Biochemist: The target is a hydrolase from Spirochaetaceae: MGGDCSQLNHNQFVGLGVDAFIKHFIKTLNLDPNREEELTTLNNDIFLEIAGEEVEVFPKMLDLIKELDKRNVPMGIASGSSQGVLDLISKQNGLDKYITNIFSSELVENGKPSPDVYLYAASKLGIDPKECLVLEDSEAGVKSAIRAGMQVVWFDFLSSKNEELKSQVFSYYKDGQDSFKSKDILYMFQ

The starting minibinder is: MIVAVFFFYLFSRRHDGPRTRTRDLDDGERLSVTTYRDGNRVTFENEFRTADGRSASVAFVAF

Co-folded model of the target and the binder:
């Protein structure tokens, strides 16, 4: 770290926008505050370059998203990442042409497993929770969706042993997305 | 009947190993962003390094 004066751990800025990172750098390293706009622009530029080259929409989810768009099914993203991060990554990967309803859970009172983020998302779309399907990868997110009164497909990457919770979801995939096909859920839509 | 779909998990990383991109600034200052996979998540680590070798970093999860 060559004369290192400060460092921050991973979780200190979960849910913050990119400009909050730059404000933190300015404060921690005693930089000129007038540089905020410049540094934010440069950091965003780097981030978008990497996001477009290194991050992709999971291929099987992209297949599903395209089919749902063709059928005019309302879609949304509900994630623990900050609104700014979700917007930037979605735009850089061209996802914003399919899904415009992006909801960061940082804007709700209680995080998962509380139903707040999914109830918020359904309310914003004007759709009854019992007519919503959630695609989730975590026990906390699955519980959140169930508590919101929604149907859930669980893509488990962590080999959960919670058999009771598995019995409460519409479908459970023990191998994450490896065996998933869009046709597995498309029949649920008229 | 189902009329809406919410996604929590949409993004994966194209490459297995970490990748860093850097922007060099005046007087040897540096901004960099590193991507890496942390389980099923993509993490972005943002670092600023001053000319005199001090640094700060912030990481966030993409989804």

Structural biologist: All structures and binding effects here come from computation rather than experiment.

Biochemist: The first candidate makes binder changes I2N and L25I. Ile2 lies against target Leu133, Met188 and Phe189, and Leu25 against target Leu42. What happens?

Structural biologist: Predicted stability is about the same, so the start remains the working design. Asn2 only grazes target Ile127 and Glu131, while Ile25 keeps the Leu42 contact. The packing at position 2 seems dispensable.

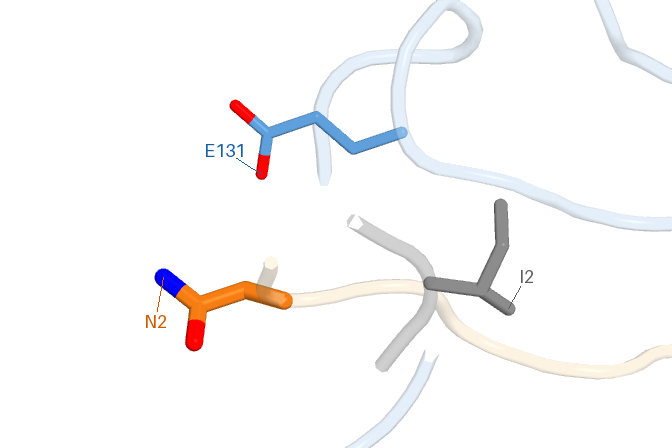
I2N near target Glu131, with the old binder overlaid on the new pose, the old side chain gray, the new orange and target residues blue. The close-ups each come from a single predicted structure, whose polar contacts are dashed; the text counts only contacts that most of the models share.

Biochemist: What about S12T and R23K? Ser12 pairs with target Glu56 through its backbone and touches Phe58; Arg23 rests on target Ile46.

Structural biologist: They are predicted to stabilize the complex, and both enter the working design. Thr12 adds packing on Glu56, and Lys23 still meets Ile46. Threonine's branched side chain may suit this strand, though either change could be responsible.

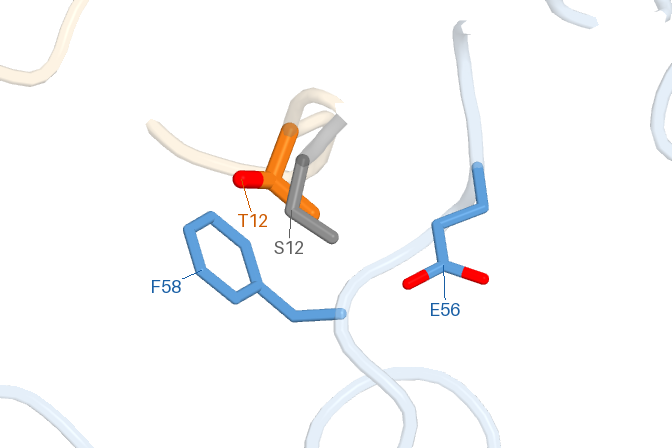
S12T beside target Glu56 and Phe58.

Biochemist: And F6L with V61T? Phe6, in the first strand, nestles among target Tyr118, Ala122, Leu125 and Met150; Val61 touches target His10.

Structural biologist: The prediction hardly moves, and neither is kept. Leu6 loses Ala122 and Leu125 but retains the other contacts and backbone pairing, which apparently suffice. Thr61 has no lasting partner.

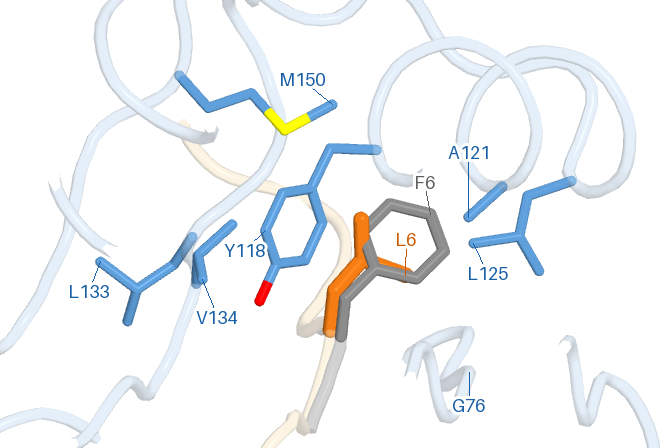
F6L among target Tyr118, Leu125 and Met150.

Biochemist: F11V and A56K? Phe11 contacts target Val55, Val57, Ile89 and Leu95; Ala56 faces target Phe25, Thr28 and Leu29.

Structural biologist: Computed stability stays similar, so the working design stands. Val11 reaches only target Val55 and Glu56, while Lys56 keeps alanine's neighbors. Both sites appear tolerant.

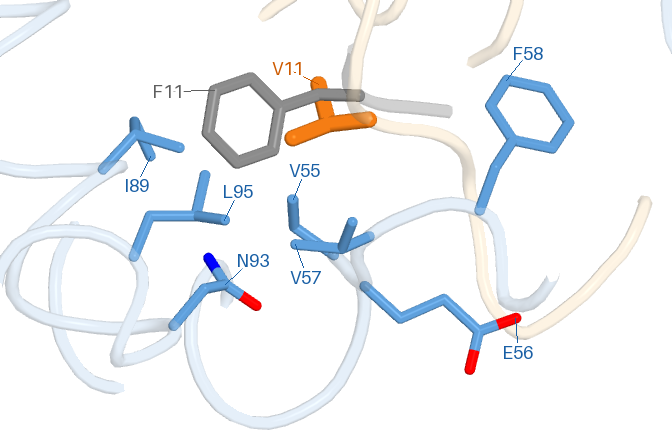
F11V near target Val55, Ile89 and Leu95.

Biochemist: How about F7A with N46I? Phe7 sits among target Met61, Leu64, Ile65 and Ile99; Asn46 hydrogen-bonds to target Asn43.

Structural biologist: That pair is predicted to destabilize the complex greatly. The binder shifts, and Ala7 pairs with target Leu135 instead of Gly76 and Ala78. Ile46 loses the hydrogen bond and gains target Phe47. An emptied hydrophobic pocket is one plausible cause.

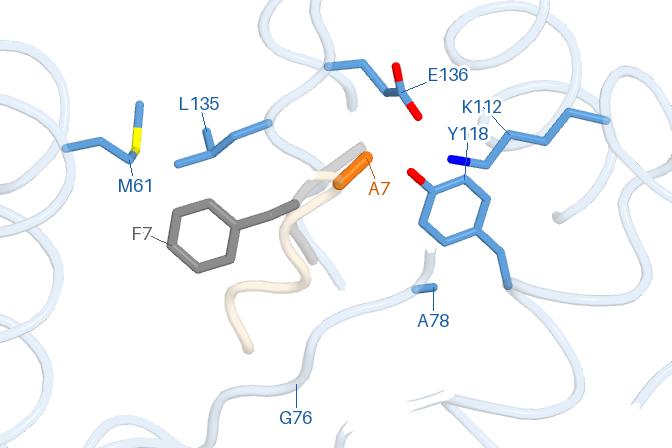
F7A with target Met61, Gly76, Ala78 and Leu135.

Biochemist: F8S and R41H? Phe8, in a loop, touches target Ala78, Ser79, Lys112 and Glu136; Arg41 forms a salt bridge with target Asp137.

Structural biologist: Together they are predicted to stabilize the complex, and both carry forward. Ser8 adds hydrogen bonds to target Glu136 and the Leu135 backbone, while His41 makes no consistent contact. A small hydroxyl group may fit this polar spot better than a ring, but its effect isn't isolated.

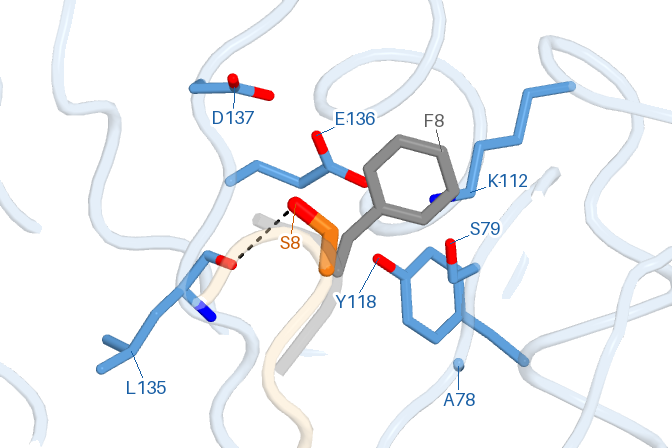
F8S beside target Lys112, Leu135 and Glu136.

Biochemist: What of I2V with R21Y? Ile2's target neighbors include Glu131, Gln151 and Met188; Arg21 lies on target Ile50 and forms a salt bridge with Glu53.

Structural biologist: Strong destabilization is predicted. Val2 loses Glu131 and Gln151, while Tyr21 hydrogen-bonds to target Glu53 and Glu54. Since position 2 tolerated asparagine, I suspect the loss of positive charge beside those glutamates.

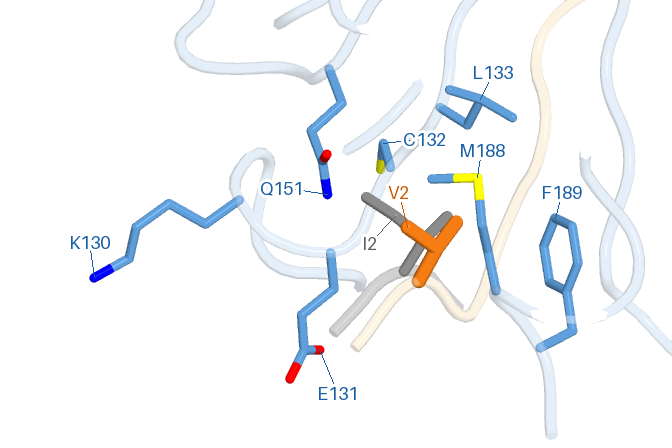
I2V among target Glu131, Gln151, Met188 and Phe189.

Biochemist: Suppose F7A accompanies R21Y, replacing the ring beside target Met61 and the arginine paired with target Glu53?

Structural biologist: This is predicted to destabilize the complex severely. Ala7 keeps its backbone pairing but packs only against target Leu135. Tyr21 spreads over target Glu49, Ile50, Glu53 and Glu54, which apparently cannot offset the lost burial and charge.

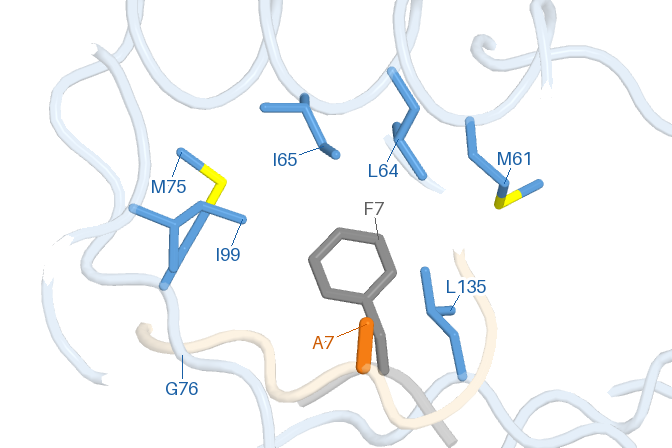
F7A among target Met61, Ile65 and Leu135.

Biochemist: And F7A with F60R? Phe7 occupies that same pocket, and Phe60, in the sixth strand, touches target Phe21 and Val85.

Structural biologist: The complex is predicted to be destabilized. Ala7 retains just its backbone bonds, and Arg60 keeps Phe21 but loses Val85. Either loss of nonpolar contact could matter.

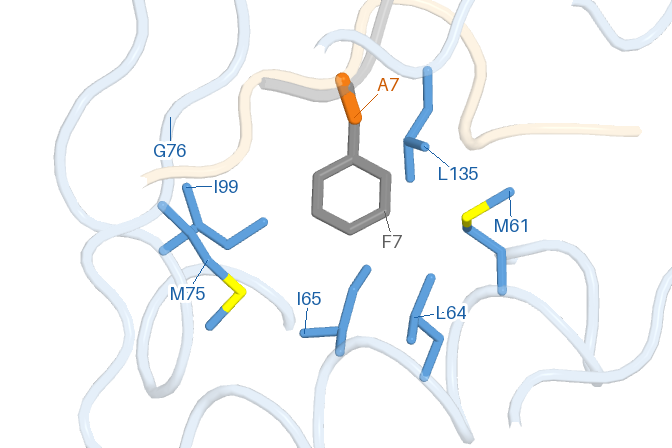
F7A with target Leu64, Met75 and Ile99.

Biochemist: R21Y with A59L? Arg21 pairs with target Glu53, whereas Ala59 has no regular partner.

Structural biologist: These are predicted to destabilize the complex. Leu59 reaches target Gln7, and Tyr21 hydrogen-bonds to target Glu54, probably a poor substitute for the salt bridge.

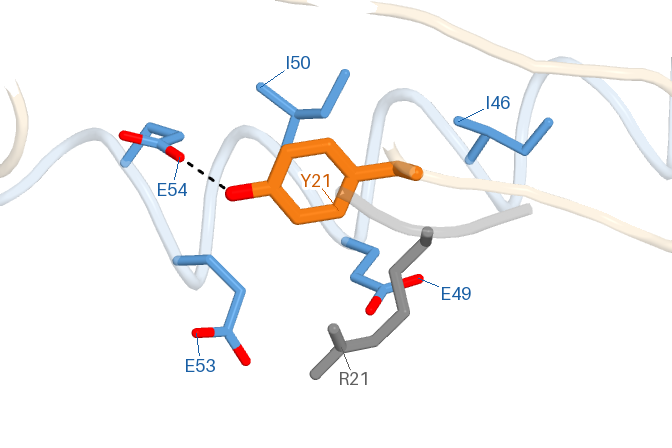
R21Y beside target Glu49, Ile50, Glu53 and Glu54.

Biochemist: What if A4V joins R21Y at that salt bridge? Ala4 touches target Pro74 and Ile127, and its backbone bonds to Glu131 and Leu133.

Structural biologist: The prediction is a large destabilization. Val4 gains target Cys132 but loses the Glu131 bond, and Tyr21 again trades the salt bridge for hydrogen bonds. Valine may crowd the strand pairing, compounding the lost charge.

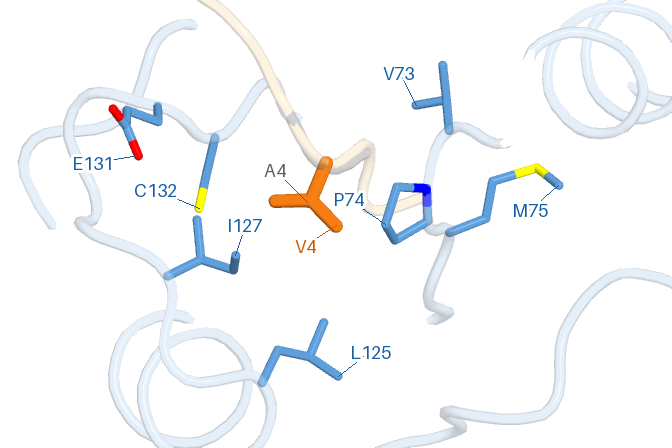
A4V near target Pro74, Ile127, Glu131 and Cys132.

Biochemist: F44M and E47M, in the fifth strand? Phe44 meets target Phe47, Ala51 and Val55; binder Glu47 only brushes target Phe25.

Structural biologist: They are predicted to destabilize the complex markedly. Met44 holds only Phe47, while Met47 remains peripheral. A flexible chain probably covers this hydrophobic patch less well than a ring, though position 47 may also contribute.

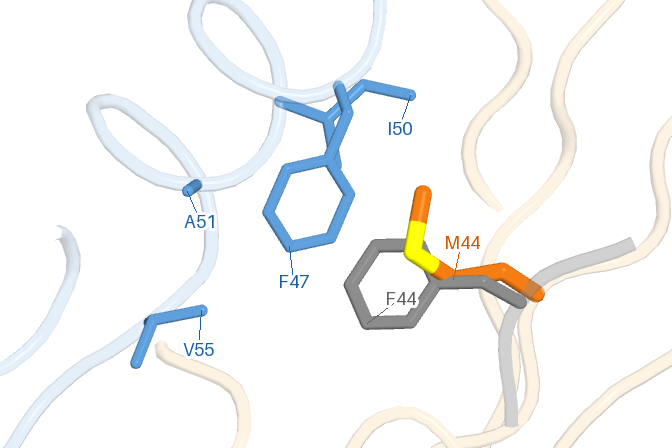
F44M against target Phe47, Ala51 and Val55.

Biochemist: How does F7A fare with R13L? Phe7 lies by target Met61 and Ile65; Arg13 makes a salt bridge and a hydrogen bond with target Glu54.

Structural biologist: Destabilization is the predicted result. Ala7 loses the pocket contacts, and Leu13 touches Glu54 without either polar bond. Every candidate with F7A suffers, which implicates the missing ring, although that change never appears alone.

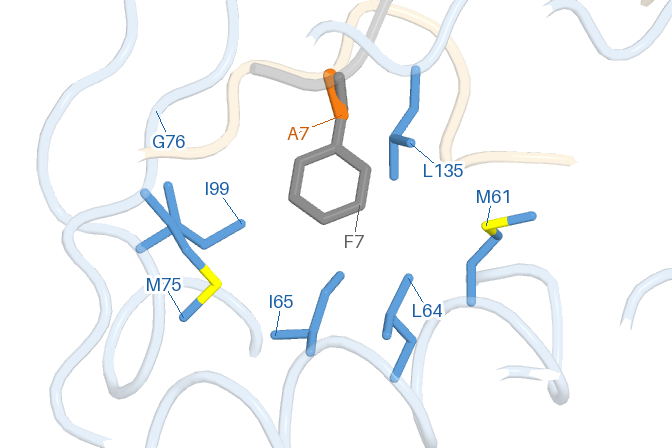
F7A near target Met61, Ile65 and Gly76.

Biochemist: S8L and F63M? Ser8 hydrogen-bonds to target Leu135 and Glu136; the terminal Phe63 rests on target Val85, Leu86 and Ile89.

Structural biologist: This candidate is predicted to destabilize the complex sharply. Leu8 touches target Ser79 and Glu136 but lacks serine's side-chain hydrogen bonds. Met63 gives up the helix packing and makes a backbone bond to target Ser81. Both losses may count.

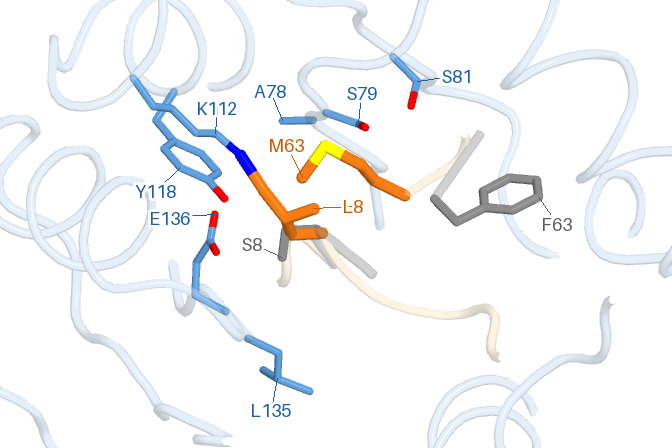
S8L and F63M with target Ser79, Ser81, Leu135 and Glu136.

Biochemist: And L10G with R54V? Leu10, in a loop, contacts target Met61, Ile65 and Ile77 and pairs with the Phe58 backbone; Arg54 bonds to the backbone of target Leu29.

Structural biologist: They are predicted to destabilize the complex substantially. Both new residues merely skim the target, and those bonds disappear. Glycine may remove an anchor and loosen the loop, though the two effects can't be separated.

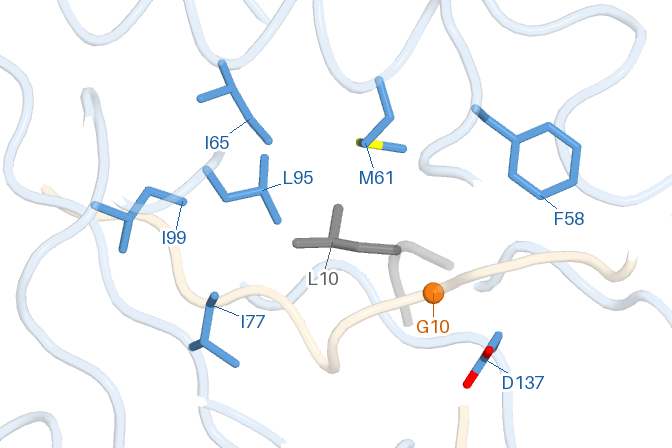
L10G near target Phe58, Met61, Ile65 and Ile77.

Biochemist: Which design comes out best overall?

Structural biologist: The one carrying F8S, S12T, R23K and R41H, predicted to form a much more stable complex than the start: MIVAVFFSYLFTRRHDGPRTRTKDLDDGERLSVTTYRDGNHVTFENEFRTADGRSASVAFVAF

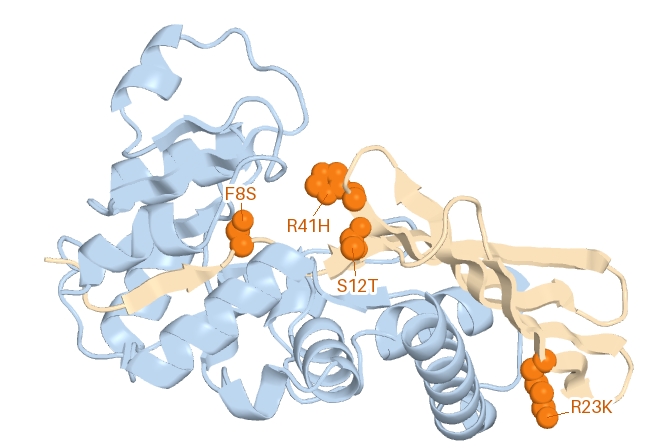
The final complex, with the target pale blue, the binder pale orange and the changed side chains as orange spheres.

Biochemist: So what does this target want from a binder?

Structural biologist: The predictions favor strands that pair with the target's backbone, supported by large hydrophobic side chains at binder positions 7, 10 and 44, and possibly 60 and 63. They favor small, polar serine at 8, threonine at 12 together with lysine at 23, and arginine at 21 and perhaps 13, facing target Glu53 and Glu54. Binder positions 2, 6 and 11 seem more forgiving despite their extensive contacts.

Because the changes come in pairs, these assignments are inferences. They argue against shrinking the hydrophobic anchors, placing nonpolar bulk at 8, or removing positive charge beside the target's glutamates.